# Substitutions in a nanobody modelled against ZapA

The starting design is a nanobody (VHH) that sits against a mostly helical surface of cell division protein ZapA from an unclassified Bacteroidota organism.

Target sequence: MKTPVRVEVLDREFTLQVEEDNAERTRAVAEQVDRRMHAFQRQHPGQAKLTTAIITALALAEDLQQERDTREEHDATLAGDLRALTTRLTDALADGEAADENDAAEENAPASADSP

Starting design: QVQLVESGGGMVQPGGSLRLSCAASGFTFSGAFLSWVRRAPGKGPEWVSTIFRSGSIKNYADSVKGRFTISRDNAKNTLYLQMNSLKPEDTALYYCAAIEFRTGSDHWGQGTQVTVSS

Numbering is sequential along each chain and follows no antibody scheme. All structures and binding changes come from computational prediction, not from laboratory measurement.

The binder's Phe33 (CDR1) and Phe52 (CDR2) together cover a nonpolar patch formed by target Phe40, Ile55, Leu58 and Ala59. CDR2 also meets target Glu62, Asp63 and Gln66, while CDR3 runs along the target from Gln32 to Gln43. In the binder's framework, Pro45, Trp47 and Trp108 rest against target Pro45, His44 and Gln43, respectively.

Each candidate carries substitutions in the binder and is compared with the template, the best design up to that point.

## 1. p.Ser35Tyr, p.Ala98Ser and p.Thr103Tyr

Ser35 in CDR1 grazes target Gln43 and His44. In CDR3, Ala98 and Thr103 make backbone hydrogen bonds to target Gln43 and Arg35, respectively. Predicted binding is much weaker, and no reliable pose emerges. Tyrosine may be too bulky for position 35, but the three effects cannot be separated.

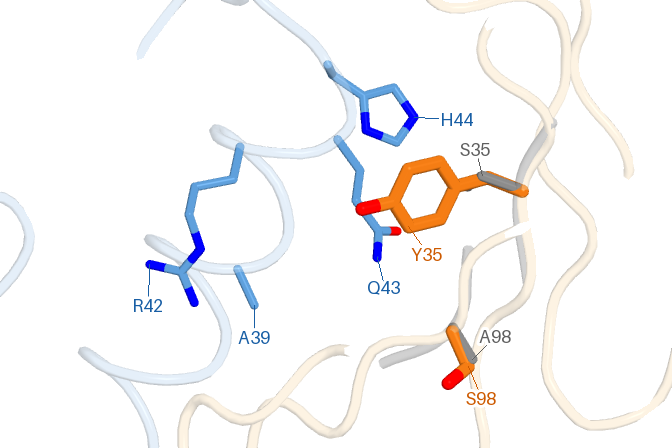
p.Ser35Tyr and p.Ala98Ser overlaid on the template's pose near target Gln43 and His44, with old side chains gray, new ones orange and target residues blue. Here and below, any dashes link polar atoms that lie close in one sampled model; some don't hold up in repeat predictions, and the text doesn't count them.

## 2. p.Arg53Ser

Arg53 in CDR2 lies against target Glu62, Asp63 and Gln66, forming a salt bridge with Asp63. Predicted binding is essentially unchanged, and the template stays. Serine keeps the backbone bond to Glu62 and hydrogen-bonds to the same polar cluster, which may offset the lost packing and charge pairing.

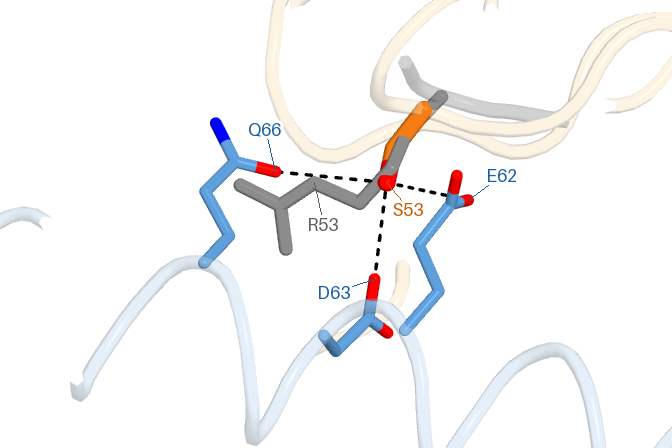
p.Arg53Ser beside target Glu62, Asp63 and Gln66.

## 3. p.Arg102Glu and p.Asp106Leu

In CDR3, Arg102 bonds through its backbone to target Gln32, while Asp106 touches target Ala39 and forms a salt bridge with Arg42. This candidate is a far poorer predicted binder and cannot be placed with confidence. Leucine cannot pair with an arginine's charge, although the charge reversal at position 102 may also contribute.

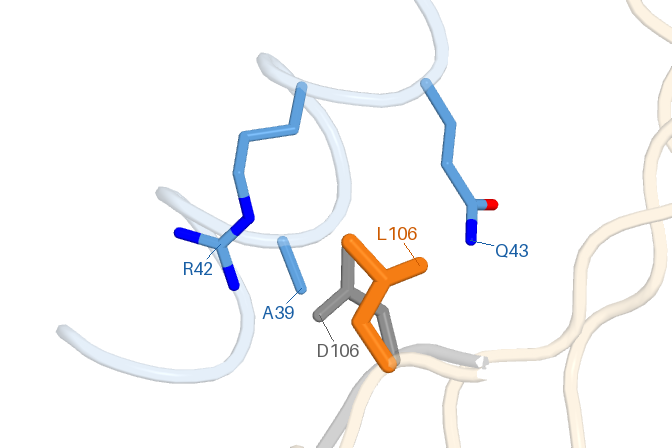
p.Asp106Leu overlaid on the template's pose near target Ala39, Arg42 and Gln43.

## 4. p.Asp106Asn

Asp106, the partner of target Arg42, now changes alone to its neutral amide counterpart. The substitution is computed to be highly unfavorable, leaving no dependable pose. Because asparagine is about the same size as aspartate, loss of the negative charge is the likely cause.

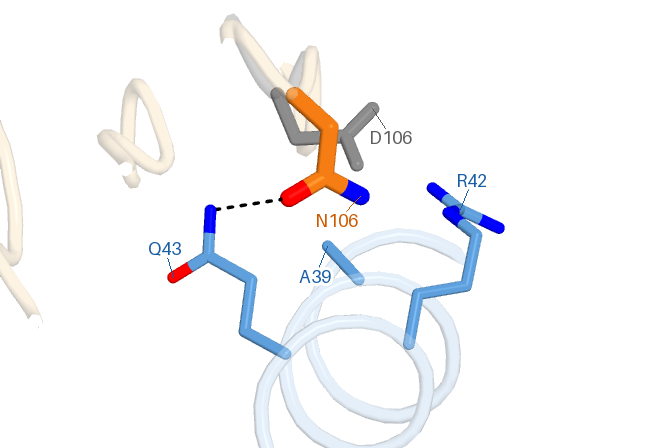
p.Asp106Asn with target Ala39, Arg42 and Gln43.

## 5. p.Arg53Lys and p.Phe101Gly

Arg53 pairs with target Asp63, and Phe101 in CDR3 leans on target Arg36 and Ala59. Predicted binding is about the same, so neither substitution is kept. Lysine preserves the salt bridge, and glycine retains the backbone bond to Arg36 while giving up the ring's packing. The ring thus appears dispensable, unless lysine masks its loss.

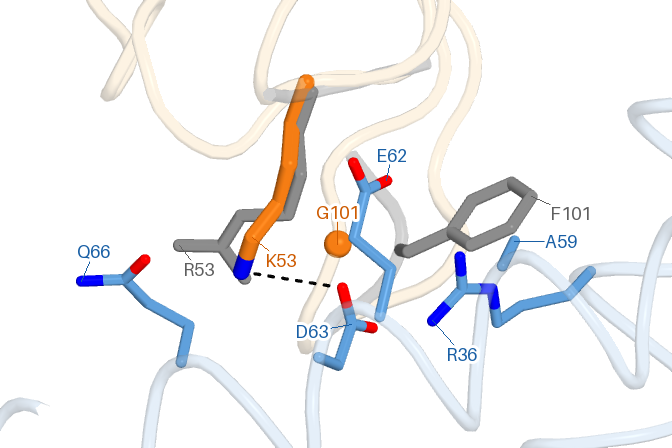
p.Arg53Lys and p.Phe101Gly near target Arg36, Ala59, Glu62 and Asp63.

## 6. p.Phe33Met and p.Arg53Gln

Phe33 contacts target Phe40, Ile55 and Ala59, while Arg53 faces the acidic pair of target Glu62 and Asp63. Predicted binding is improved, and this candidate becomes the template.

Met33 packs only against target Phe40. Gln53 gives up the salt bridge, keeps the backbone bond to Glu62 and hydrogen-bonds to the backbone of target Ala59. Elsewhere, binder Ser56 gains a bond to target Glu62 and binder Phe101 reaches target Thr56 and Leu60, while binder Arg102 loses its bond to Gln32. A slimmer residue at 33 may let the loops settle differently, but neither substitution is tested alone.

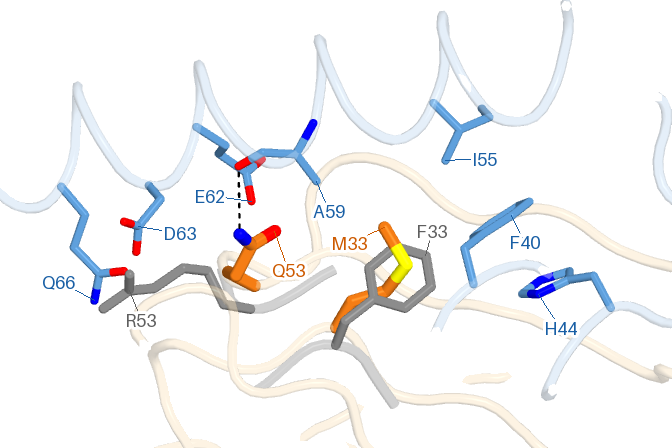
p.Arg53Gln and p.Phe33Met among target Phe40, Ile55, Ala59, Glu62 and Asp63.

## 7. p.Phe52Lys, p.Ser54Ala and p.Ala97Ser

Phe52 covers target Ile55, Leu58, Ala59 and Glu62, and nearby Ser54 hydrogen-bonds to that glutamate. Ala97 in CDR3 touches target Gln43. Predicted binding is sharply reduced, with no credible placement of the binder. A charge on the nonpolar patch and loss of the Ser54 hydroxyl are both plausible causes.

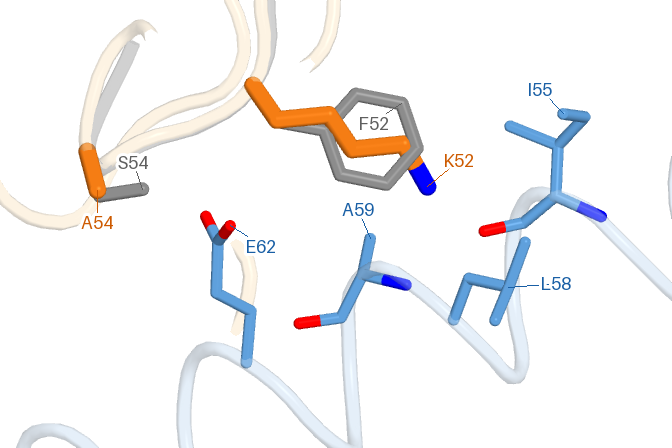
p.Phe52Lys and p.Ser54Ala overlaid on the template's pose near target Ile55, Leu58, Ala59 and Glu62.

## 8. p.Ser54His

Ser54 in CDR2 holds target Glu62 through both backbone and side chain. With histidine, predicted binding is weaker. The ring packs against target Glu62 and Gln66 and bonds to Asp63, but the side-chain bond to Glu62 disappears, as does the bond from binder Gln53 to target Ala59. A small hydroxyl probably fits this spot better.

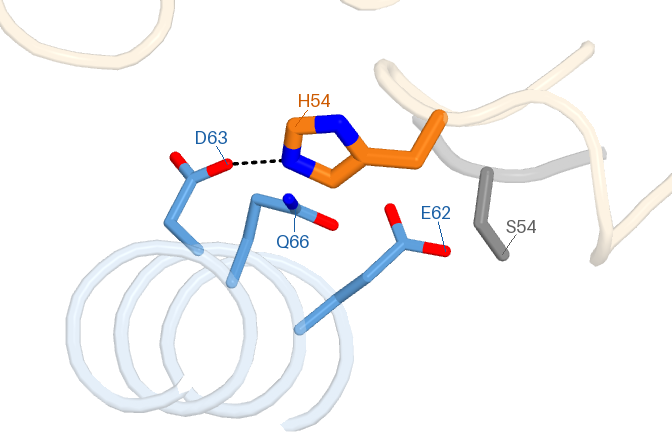
p.Ser54His beside target Glu62, Asp63 and Gln66.

## 9. p.Thr103Asn

Thr103 engages target Arg35 through a backbone hydrogen bond. The substitution is computed to be roughly neutral and is not carried forward. Asparagine keeps that bond, and binder Met33 picks up a contact with target Ile55. The tolerance likely reflects an interaction that does not use the side chain.

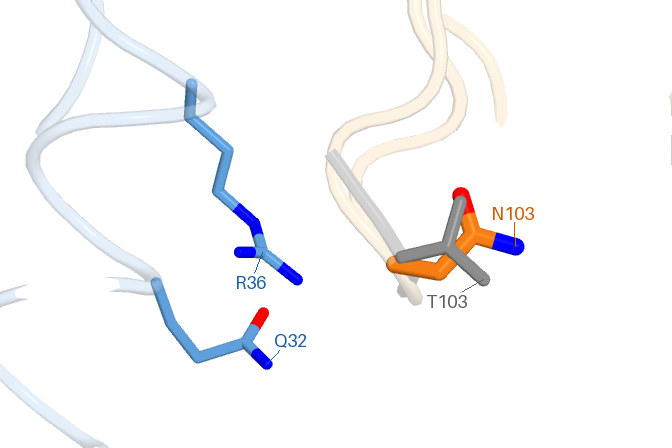
p.Thr103Asn near target Gln32 and Arg36.

## 10. p.Phe101Trp

In this template, Phe101 rests on target Arg36, Thr56, Ala59 and Leu60. The tryptophan candidate is a poorer predicted binder. The larger ring keeps all these contacts and adds target Asp63, so the contacts do not explain the decline.

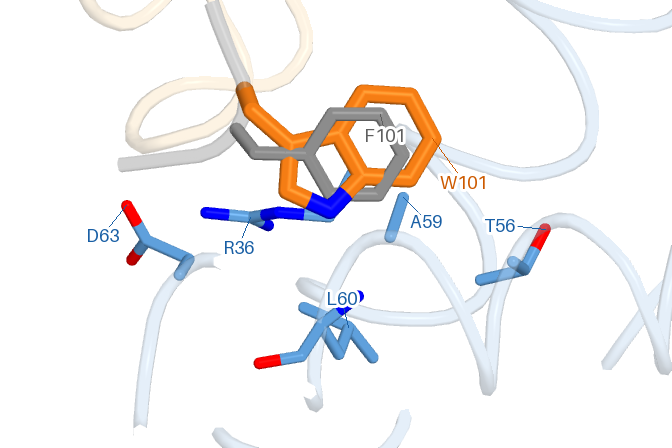
p.Phe101Trp among target Arg36, Thr56, Ala59, Leu60 and Asp63.

## 11. p.Gln53Leu, p.Ile99Val and p.Asp106Glu

Gln53 bonds to target Ala59 and Glu62, Ile99 in CDR3 sits against target Ala39, Phe40 and Gln43, and Asp106 pairs with target Arg42. The combination is computed to be strongly unfavorable, and its pose is uncertain. Glutamate keeps the charge, but its extra length may misalign the salt bridge. This candidate alone cannot single out a cause.

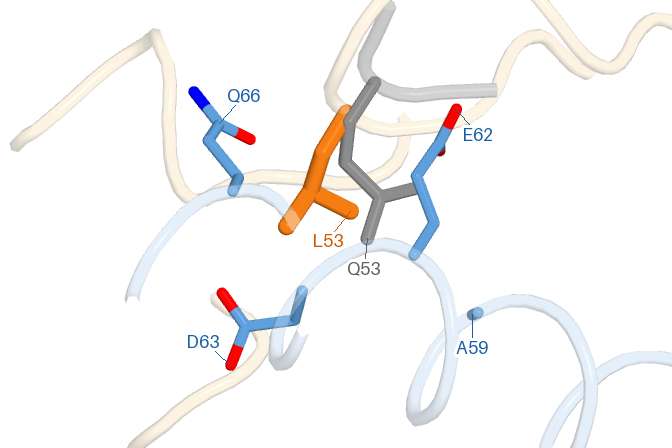
p.Gln53Leu with target Ala59, Glu62, Asp63 and Gln66.

## 12. p.Met33Val

Met33 in CDR1 touches target Phe40. Predicted binding is stronger with valine, which enters the template.

Val33 keeps the Phe40 contact. Binder Ser30 gains a backbone bond to target Gln66, binder Ile57 meets target Glu62, and binder Phe101 trades target Thr56 for Phe40. The compact side chain may allow neighboring loops to approach the target more closely.

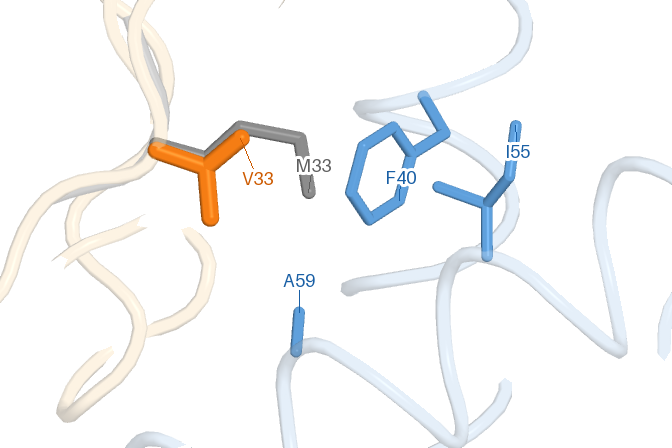
p.Met33Val near target Phe40, Ile55 and Ala59.

## 13. p.Ile57Lys, p.Ile99Ser and p.Thr103Glu

Ile57 in CDR2 contacts target Glu62, Ile99 covers target Ala39, Phe40 and Gln43, and Thr103 bonds to target Arg35. Predicted binding is greatly reduced, and no trustworthy complex results. Serine at 99 would remove nonpolar packing against Phe40, a reasonable but unisolated explanation.

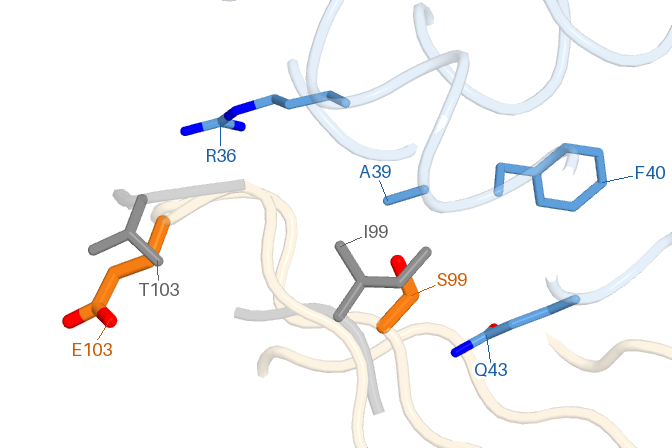
p.Ile99Ser and p.Thr103Glu with target Arg36, Ala39, Phe40 and Gln43.

## 14. p.Arg102Asp, p.Thr103Glu and p.Asp106Tyr

Here the backbones of Arg102 and Thr103 bond to target Arg36 and Arg35, respectively, and Asp106 pairs with target Arg42. The result is a much poorer predicted binder without a reliable pose. Adding acids near the target's arginines apparently does not replace the salt bridge at 106, and may carry its own cost.

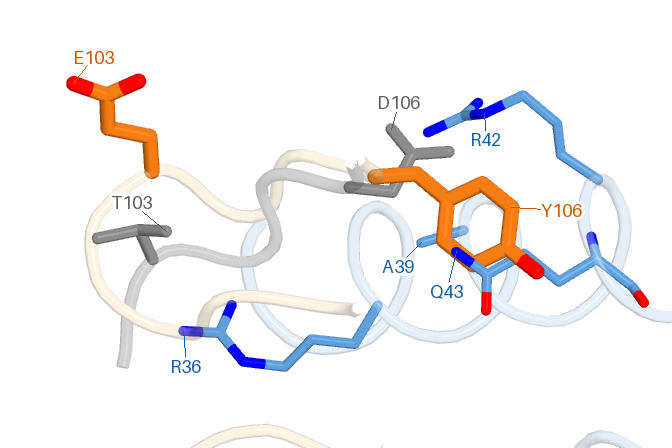
p.Asp106Tyr and p.Thr103Glu overlaid on the template's pose near target Arg36, Ala39 and Arg42.

## 15. p.Gln53Tyr

Gln53 hydrogen-bonds to the backbone of target Ala59 and, through its own backbone, to target Glu62. Predicted binding is far weaker, and the binder's position is unresolved. Since arginine, serine and lysine are accommodated in earlier designs, the rigid bulk of the ring is a likelier problem than loss of the amide.

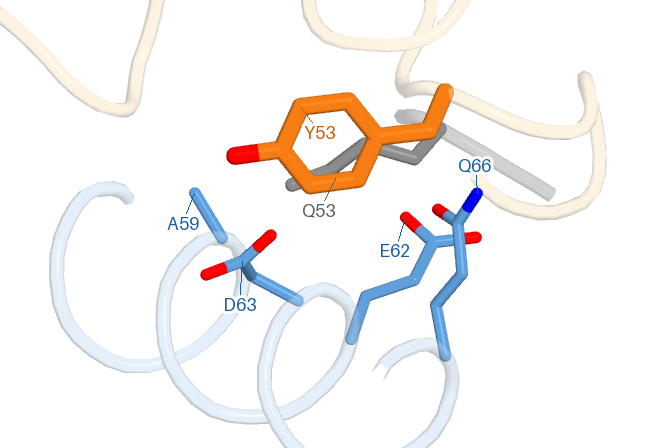
p.Gln53Tyr beside target Ala59, Glu62, Asp63 and Gln66.

## 16. p.Gln53Leu, p.Ile99Val and p.Phe101Val

Gln53 bonds to target Ala59 and Glu62, and Ile99 contacts target Ala39, Phe40 and Gln43. Phe101 now spans target Arg36, Phe40, Ala59, Leu60 and Asp63. The set is computed to be favorable, and all three substitutions pass into the template.

Leu53 lies along target Glu62, Asp63 and Gln66, Val99 keeps isoleucine's partners, and Val101 retains target Ala59, Leu60 and Asp63 plus the backbone bond to Arg36. Binder Arg102 gains a salt bridge to target Asp63 and packing against Glu67. Binder Ser30 loses its bond to target Gln66, and binder Phe52 and Ile57 no longer touch target Glu62.

The smaller residue at 101 may give Arg102 access to the acidic patch. Candidate 11 shares the other two substitutions, which points to p.Asp106Glu as its liability, although the backgrounds differ.

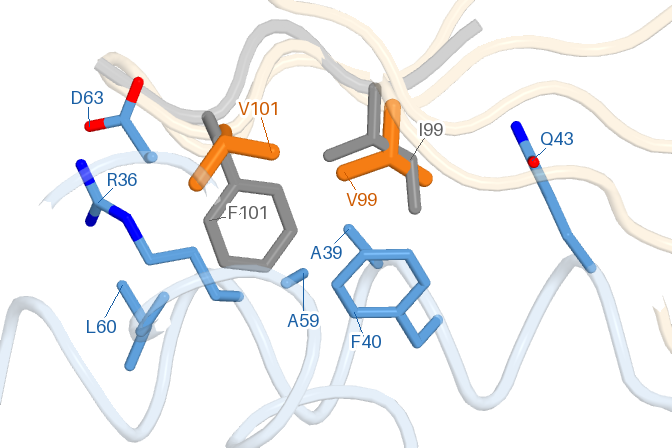
p.Phe101Val and p.Ile99Val among target Arg36, Ala39, Phe40, Ala59 and Leu60.

## 17. p.Ala98Tyr, p.Thr103Asp and p.Gly104Trp

Ala98 and Thr103 make backbone bonds to target Gln43 and Arg35, while Gly104, also in CDR3, only brushes target Arg35, Arg36 and Ala39. Predicted binding is severely reduced, with no convincing pose. Two large rings may crowd a loop that runs close to the helix, though the aspartate could also matter.

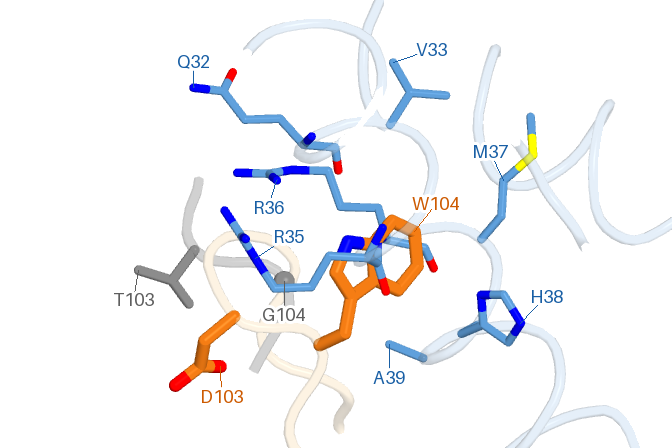
p.Gly104Trp and p.Thr103Asp overlaid on the template's pose near target Gln32, Arg35, Arg36 and Ala39.

## 18. p.Val33Ile

Val33 rests against target Phe40, and isoleucine lengthens it by one carbon. Predicted binding is much weaker, so valine stays. Ile33 still touches Phe40, and the contacts do not account for the drop. Branch shape may matter, since size alone fits poorly with the larger methionine and phenylalanine of earlier templates.

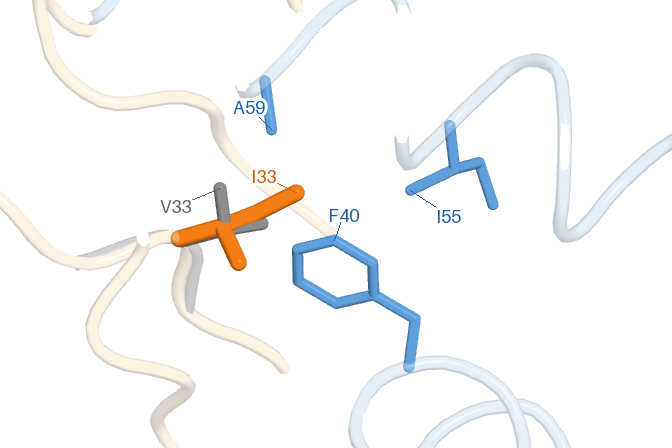
p.Val33Ile near target Phe40, Ile55 and Ala59.

## The final design and what the predictions favor

Candidate 16 is the best design overall, differing from the start by p.Phe33Val, p.Arg53Leu, p.Ile99Val and p.Phe101Val. It is a far better predicted binder than the starting design, and its modelled interface is moderately confident.

Final design: QVQLVESGGGMVQPGGSLRLSCAASGFTFSGAVLSWVRRAPGKGPEWVSTIFLSGSIKNYADSVKGRFTISRDNAKNTLYLQMNSLKPEDTALYYCAAVEVRTGSDHWGQGTQVTVSS

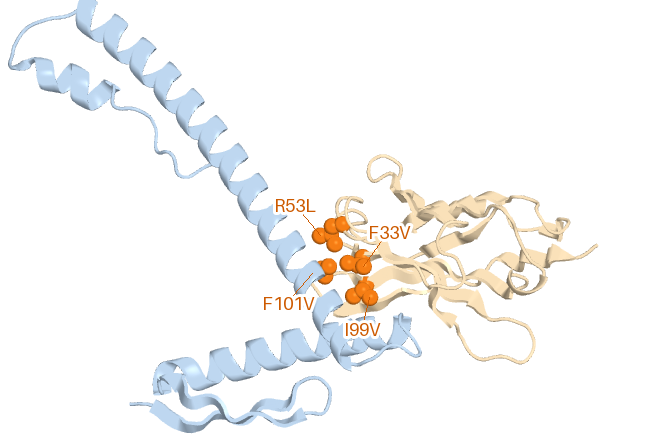
The final complex, with the target pale blue, the binder pale orange and side chains that differ from the start shown as orange spheres.

The predictions favor aspartate at binder position 106, opposite target Arg42, and serine at 54, opposite target Glu62. They also favor compact nonpolar residues against the patch around target Phe40 and Ala59. Valine at binder position 33 has direct support, whereas the valines at 99 and 101 are supported only in combination with Leu53. Binder Phe52 covers the adjoining nonpolar surface, although it is never changed alone.

Binder position 53 accepts several nonaromatic side chains, and in the final model binder Arg102 forms salt bridges with target Asp63 and Glu67. Backbone bonds from CDR3 to target Arg35, Arg36 and Gln43, together with bonds from binder Trp47 and Thr50 to target His44, persist from the starting design to the final one.

The predictions disfavor removing the charge at binder position 106, as well as isoleucine at 33, tyrosine at 53, histidine at 54 and tryptophan at 101. Less certainly, because the evidence comes from combined substitutions, they argue against polar residues at 52 and 99 and large rings at 35, 98 and 104.